Designing a minibinder for a Chthoniobacter response regulator receiver protein

The target is a response regulator receiver protein from Chthoniobacter, possibly a single domain of it.

Target sequence: MHGLKIAVVDDDDLIREVICETVRQSLAGAIVADYVSARQVFHEVETGTVDLLITNCHMPDMDGPTLVRSLRKQKHALPIIMISGSDDARRLGEEAGIDRFVAKHLIHPDLEDSLHALLEKPRAVAH

Starting binder, the first template: MNRRKKFFLKYLKVLKKRTKDPDIIEILEEIIEEVKEIEEEDDIYDINKEKLKHVFDVLFGPSR

In silico complex, binder last:
Amino acid sequence: MHGLKIAVVDDDDLIREVICETVRQSLAGAIVADYVSARQVFHEVETGTVDLLITNCHMPDMDGPTLVRSLRKQKHALPIIMISGSDDARRLGEEAGIDRFVAKHLIHPDLEDSLHALLEKPRAVAH
Amino acid sequence: MNRRKKFFLKYLKVLKKRTKDPDIIEILEEIIEEVKEIEEEDDIYDINKEKLKHVFDVLFGPSR
């Protein structure tokens, strides 16, 4: 996973730290960038430097579903994982266009499994 | 001790440091001790799912 840029957005510093450490342990050589706000991440994805996004659902100002919907409206196809503890977040994320949902209490092992599933497939383009 | 078990234990200890709620600390200590004694790698996550759900609901609430 050399050189892949993984963006993590969550306004809770503990959960954001846990997510970042999980990514680093799962993907040797990945570049992990973390953000407290969806607007910062939106700008980073617009510049084309992000290979996978991990987002919370409920955040102040711009929430995860709004971020995802906006990125998909702009035709960004990058893999998106939503991580949340809220009961409605799976439905909201799926309606907005995420690729995977992970419950916060199941980051281990579900985040690791989701990273491998999304970054090892699909192989639609020849390498 | 395998990589996934070591990492999971580290994660549980981080959660424990986040809180001063004695009931949540007790639950996390019970999970940590149980995970240390589990030999089958796949079981370390499943046995404690409901307890971890409760911990997360208390620590972060439904909006997180």

All structures and binding outcomes here are computed predictions, not measurements.

Variant 1. Does swapping K to R at position 10, in the binder's first helix, gain or lose affinity compared with the template? Prediction: Neither; affinity is conserved, and the template stays. K10 forms a salt bridge with target E21, whereas R10 finds no stable partner. Binder R64 picks up hydrogen bonds to target S84 and G85, which may offset the loss.

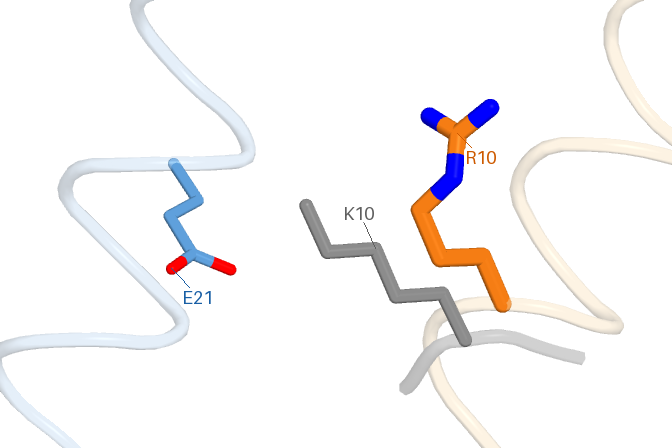
K to R at position 10 near target E21, with the old side chain gray, the new one orange and target residues blue. Dashes in these pictures mark polar contacts in a single prediction; the text counts only contacts that most of the models share.

Variant 2. Is a colleague right that R to E at position 18, in the first helix, weakens binding? Prediction: No, binding is comparable, and the template is unchanged. E18 still rests against target L14 but loses the salt bridge to target D12. That charge pair seems dispensable here.

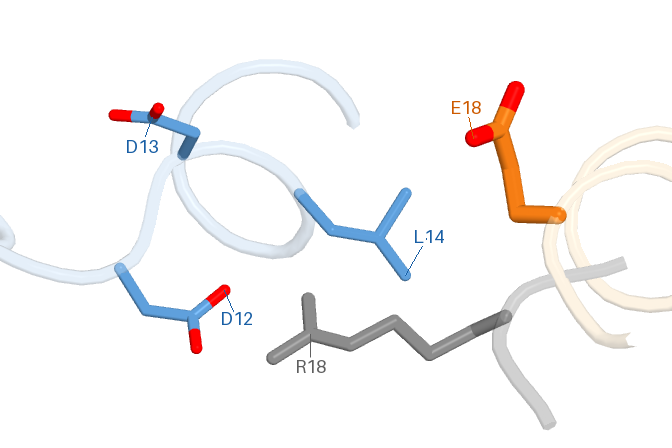
R to E at position 18, with target D12, D13 and L14.

Variant 3. With R to L at position 4, R to G at position 18 and F to Y at position 56, does the binder become less sticky? Prediction: Yes, far less sticky, and the swaps are dropped. In the template, R4 pairs with target E112 and D113, R18 with target D12, and F56, in the third helix, lies against target I15, K104 and H105. The variant cannot be placed reliably. Lost charges, a helix-weakening glycine or the added hydroxyl could each contribute.

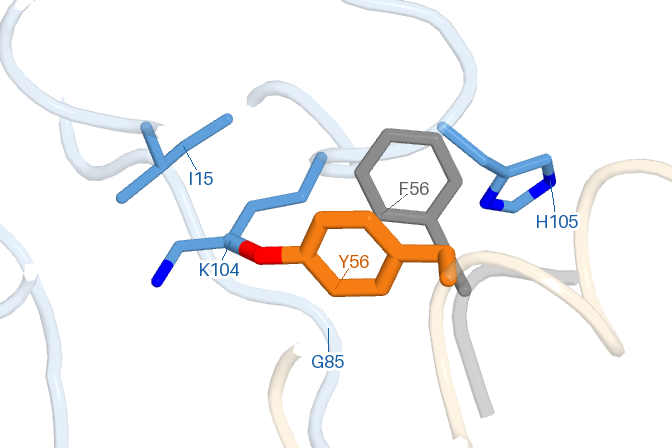
F to Y at position 56, with target I15, G85, K104 and H105.

Variant 4. Does K to T at position 49, in the third helix, raise or lower affinity? Prediction: It lowers affinity, so K49 stays. The lysine leans on target L106, while the variant has no dependable binding pose. Threonine branches close to the backbone and suits helices poorly, which is one possible cause.

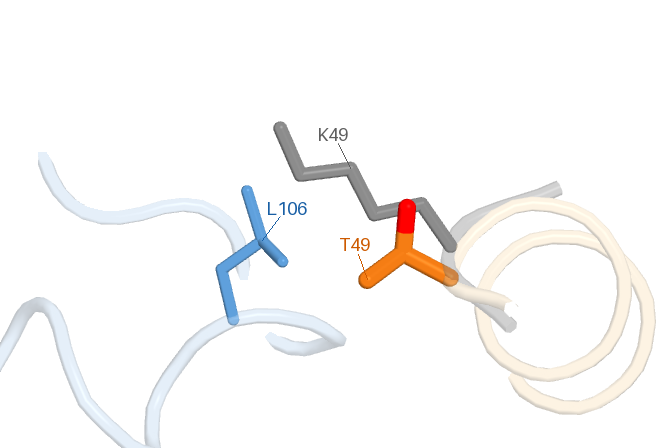
K to T at position 49, with target L106.

Variant 5. Is it true that F to Q at position 7, together with K to R at position 10, makes a poorer binder? Prediction: No, it binds more strongly and becomes the template. F7 lies against target E21 and Q25; Q7 keeps the Q25 contact, and R10 preserves the salt bridge to E21. Since R10 alone changed little, glutamine may suit this polar patch better than an aromatic ring, though it is never tried alone.

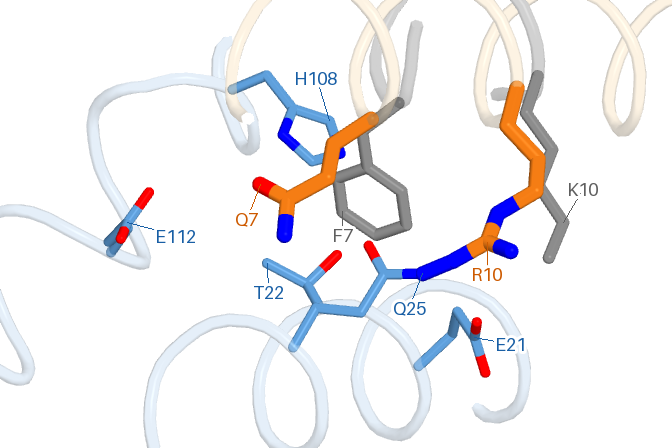
F to Q at position 7 and K to R at position 10, with target E21, T22, Q25, H108 and E112.

Variant 6. Does R to S at position 64, the binder's last residue, make it less sticky? Prediction: No, about equally sticky, and R64 is retained. In this template R64 only grazes target G85 and S86, while S64 makes backbone hydrogen bonds with target N56 and K104. The long side chain appears optional.

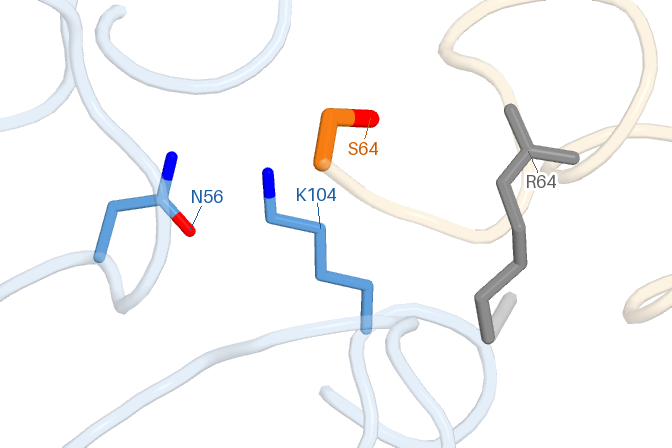
R to S at position 64, with target N56 and K104 and the old binder laid onto the new pose.

Variant 7. Is affinity gained or lost with V to K at position 14, in the first helix? Prediction: It is gained, and this is the new template. V14 hardly reaches target L14 and V18, but K14 forms salt bridges with target E17 and E21. Its length and charge probably explain the benefit. Binder Q7 and Y11 also gain hydrogen bonds, to target H108 and the K104 backbone respectively, although binder R18 gives up a bridge to E17.

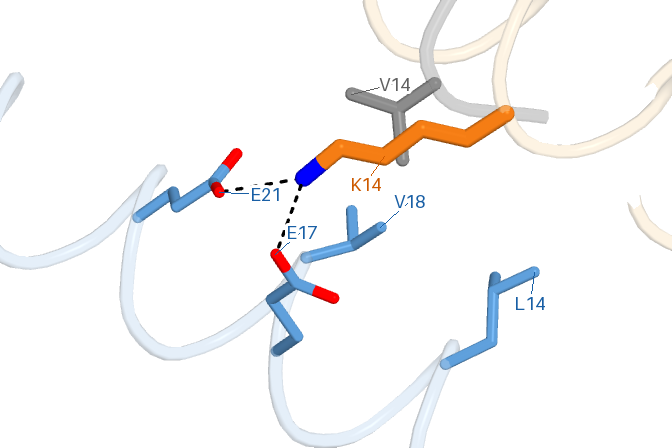
V to K at position 14, with target L14, E17, V18 and E21.

Variant 8. A colleague expects poorer binding from K to Q at position 14, R to L at position 18 and K to E at position 49. Do you agree? Prediction: Your colleague is right, by a wide margin, and the template stands. Q14 touches target E21 without a charge pair, and L18 loses the bridge to target D12. E49 adds a hydrogen bond to target H105, but binder Q7 loses both of its own. Removing three positive charges against an acidic target is a plausible cause.

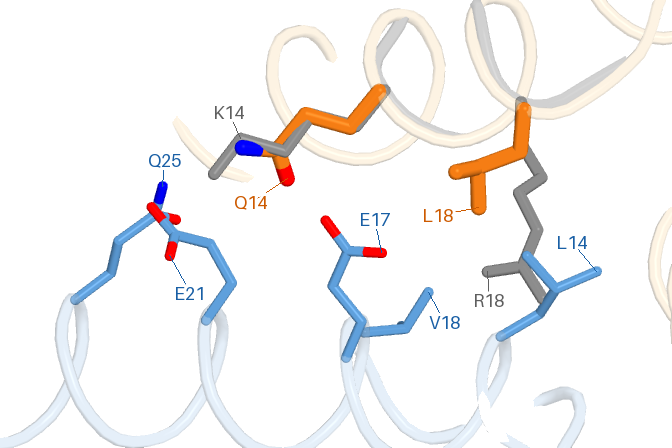
K to Q at position 14 and R to L at position 18, with target L14, E17, V18, E21 and Q25 and the old binder laid onto the new pose.

Variant 9. Is the binder less sticky with K to A at position 49? Prediction: No, about as sticky, and the template is kept. A49 merely brushes target H105 and L106, so the lysine's packing on L106 seems to matter little. Alanine favors helices, which may explain why it is tolerated where threonine, on an earlier template, was not.

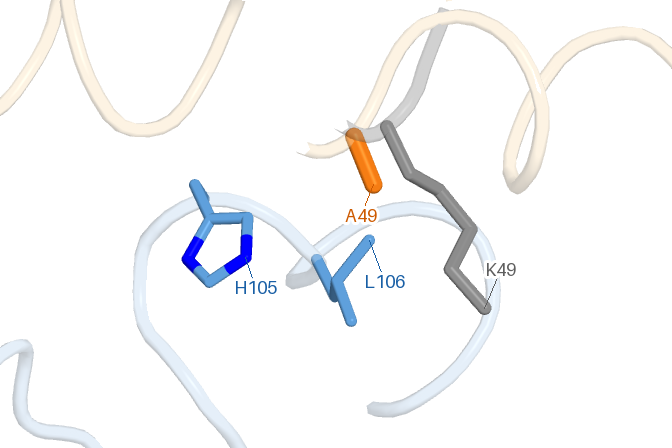
K to A at position 49, with target H105 and L106.

Variant 10. What happens to affinity with R to I at position 4, R to A at position 18 and K to F at position 53? Prediction: It falls steeply, and nothing is carried forward. The template's arginines pair with target E112, D113 and D12, and its K53 rests on target H105. No credible pose emerges for the variant. As in variant 3, both arginines are gone, but no single swap can be blamed.

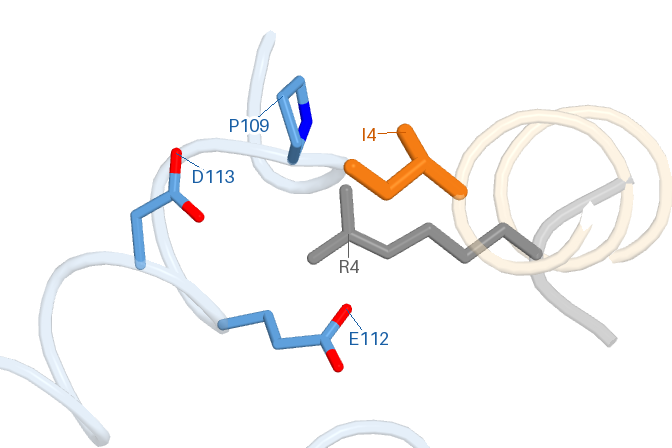
R to I at position 4, with target P109, E112 and D113.

Variant 11. Is it true that Q to K at position 7, Y to Q at position 11 and K to E at position 53 weaken binding? Prediction: Yes, greatly, so the template remains. Q7 hydrogen-bonds to target Q25 and H108, Y11 lies against target V18 and H108 and bonds to the K104 backbone, and K53 touches target H105. The variant's placement is uncertain, perhaps because so many contacts are disturbed together.

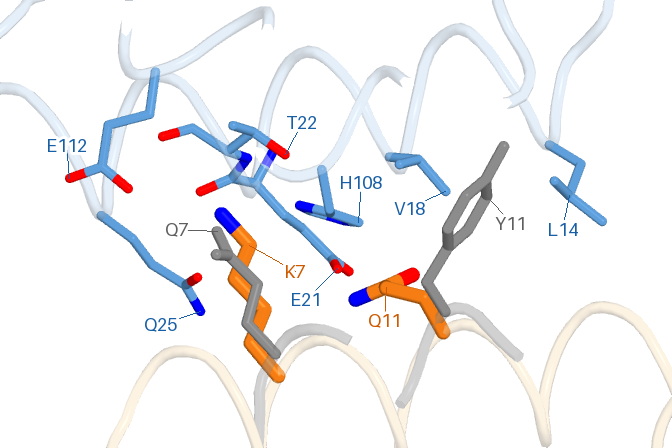
Y to Q at position 11 and Q to K at position 7, with target L14, V18, E21, T22, Q25, H108 and E112 and the variant laid onto the earlier design's pose.

Variant 12. Do K to P at position 14 and L to I at position 52, in the third helix, reduce stickiness? Prediction: Yes, sharply, and both are discarded. I52 touches target H105 just as L52 does. P14 meets target L14 but loses both salt bridges. Proline also disrupts helices, making it the likelier cause, though the swaps are not separated.

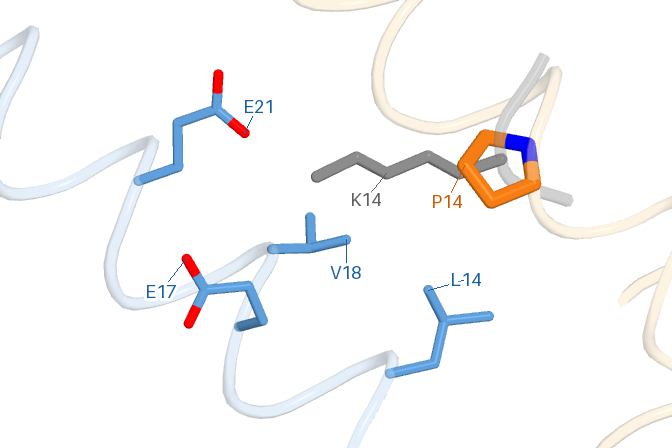
K to P at position 14, with target L14, E17, V18 and E21.

Variant 13. Does K to I at position 14 gain or lose affinity? Prediction: It loses affinity, and K14 stays. Like the original valine, I14 only skims target L14 and V18 and cannot pair with target E17 or E21. Binder Q7 and Y11 each lose a hydrogen bond, and binder R18 its salt bridge. This single swap suggests that charge and reach matter more here than hydrophobicity.

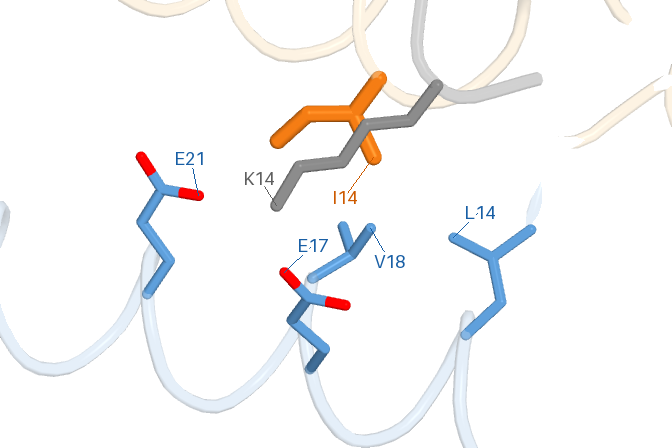
K to I at position 14, with target L14, E17, V18 and E21.

Variant 14. Is a colleague right to expect poorer binding from Y to F at position 11, K to H at position 14 and Y to H at position 45? Prediction: Yes, much poorer, and the template holds. F11 still contacts target V18 and H108 but lacks the hydroxyl to bond with the target K104 backbone. H14 touches target L14 without salt bridges. H45, in the third helix, keeps target P109 but loses H108. Any of these losses may contribute.

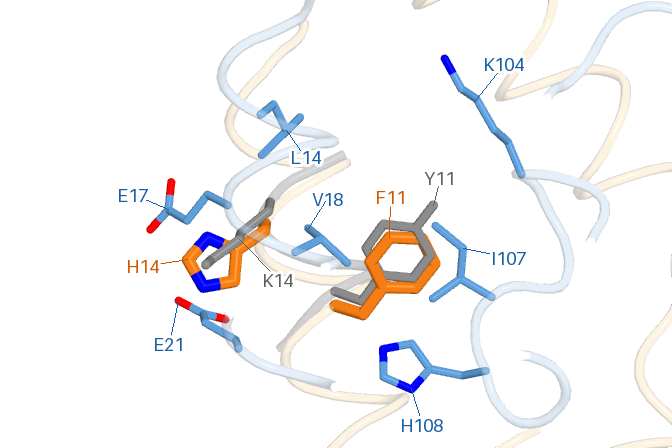
Y to F at position 11 and K to H at position 14, with target L14, E17, V18, E21, K104, I107 and H108.

Variant 15. Does Q to Y at position 7 leave the binder less sticky? Prediction: Yes, less sticky, so Q7 is kept. Y7 lies against target Q25 but loses glutamine's hydrogen bonds to target Q25 and H108. Together with variant 5, this suggests that an amide fits here better than a ring.

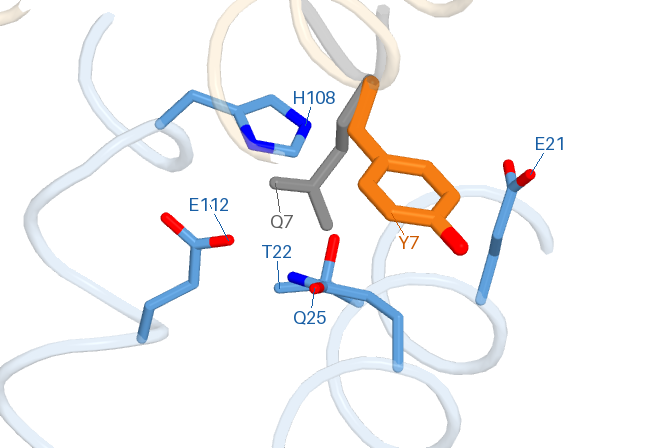
Q to Y at position 7, with target E21, T22, Q25, H108 and E112.

Variant 16. Is affinity gained or lost with D to E at position 23, F to I at position 56 and S to N at position 63? Prediction: Much is gained, and the variant becomes the template. Position 23, in the second helix, has no lasting target contact with either residue, and position 63, in the tail, only grazes target H58 and S86. I56 meets target K104 and H105, as F56 does. Elsewhere, binder K53 gains a salt bridge to target D87, Y11 reaches target I15 and K14 reaches target L14, while Q7 loses its hydrogen bond to target H108. The smaller I56 may let the helices settle closer, but its effect is not isolated.

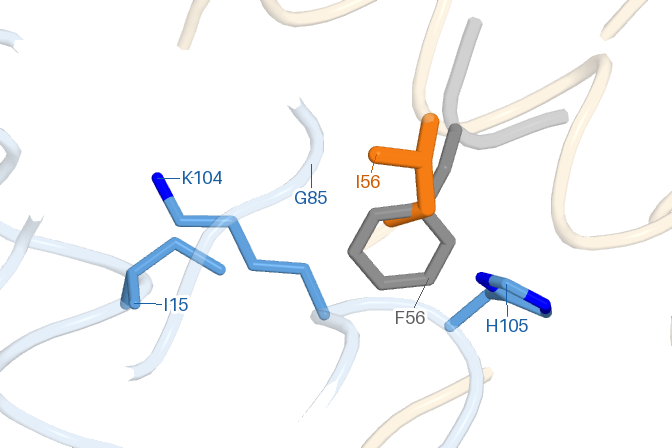
F to I at position 56, with target I15, G85, K104 and H105.

Variant 17. Is it true that F to Y at position 8, in the first helix, gives poorer binding? Prediction: No, binding is similar, and F8 stays. Both rings rest on target H108, so the hydroxyl seems to add little.

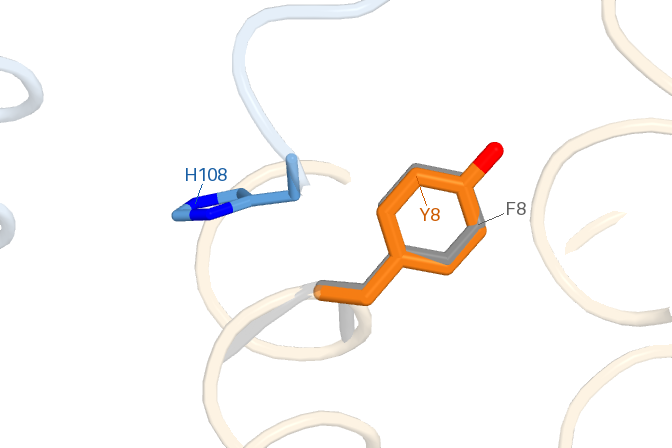
F to Y at position 8, with target H108.

Variant 18. With I to M at position 31, Y to I at position 45 and K to A at position 49, is the binder less sticky? Prediction: Yes, less sticky, and the swaps are not kept. Position 31, in the second helix, stays clear of the target. I45 still contacts target H108 and P109, and A49, like K49 here, just brushes target H105 and L106. Binder F8 loses target H108, while binder L15 gains target L14. A49 was tolerated earlier, which points toward the other swaps, but the contacts do not settle the cause.

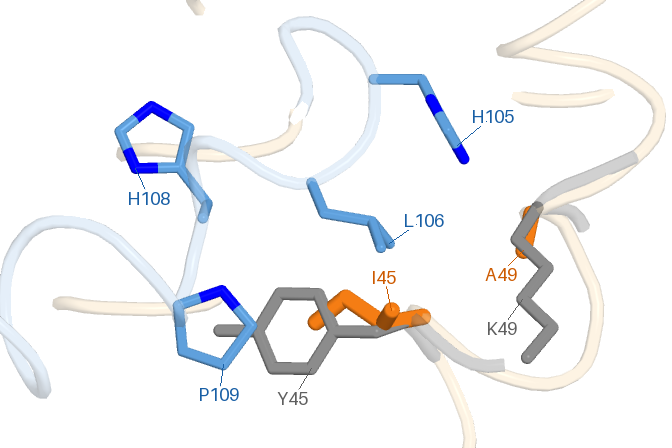
Y to I at position 45 and K to A at position 49, with target H105, L106, H108 and P109.

The best design overall is variant 16, which carries Q7, R10, K14, E23, I56 and N63. It has a confidently modelled interface and is predicted to bind far better than the start.

Final binder: MNRRKKQFLRYLKKLKKRTKDPEIIEILEEIIEEVKEIEEEDDIYDINKEKLKHVIDVLFGPNR

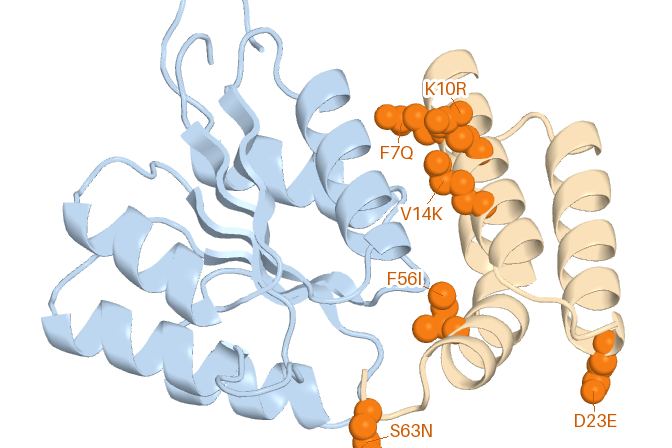
The whole final complex, with the target pale blue, the binder pale orange and side chains that differ from the start as orange spheres.

The predictions favor a binder whose first helix presents positive charges to the target's acidic residues. The clearest case is binder K14, which reaches target E17 and E21. Binder R3 and R4 pair with target E112, R4 also with D113, and R10 with E21. Glutamine is favored at binder position 7, beside target Q25. Binder Y11 spans target I15, V18, I107 and H108 and bonds to the K104 backbone, while the rings of binder F8 and Y45 flank target H108.

On the third helix, the favored design sets hydrophobic L52 and I56 against target H105 and F60 against target D12 and I15, with K53 reaching target D87. Binder positions 8, 18, 49 and 64 each tolerate at least one substitution. The predictions argue against uncharged residues at position 14, aromatic rings at position 7, threonine at position 49 and removing several positive charges at once.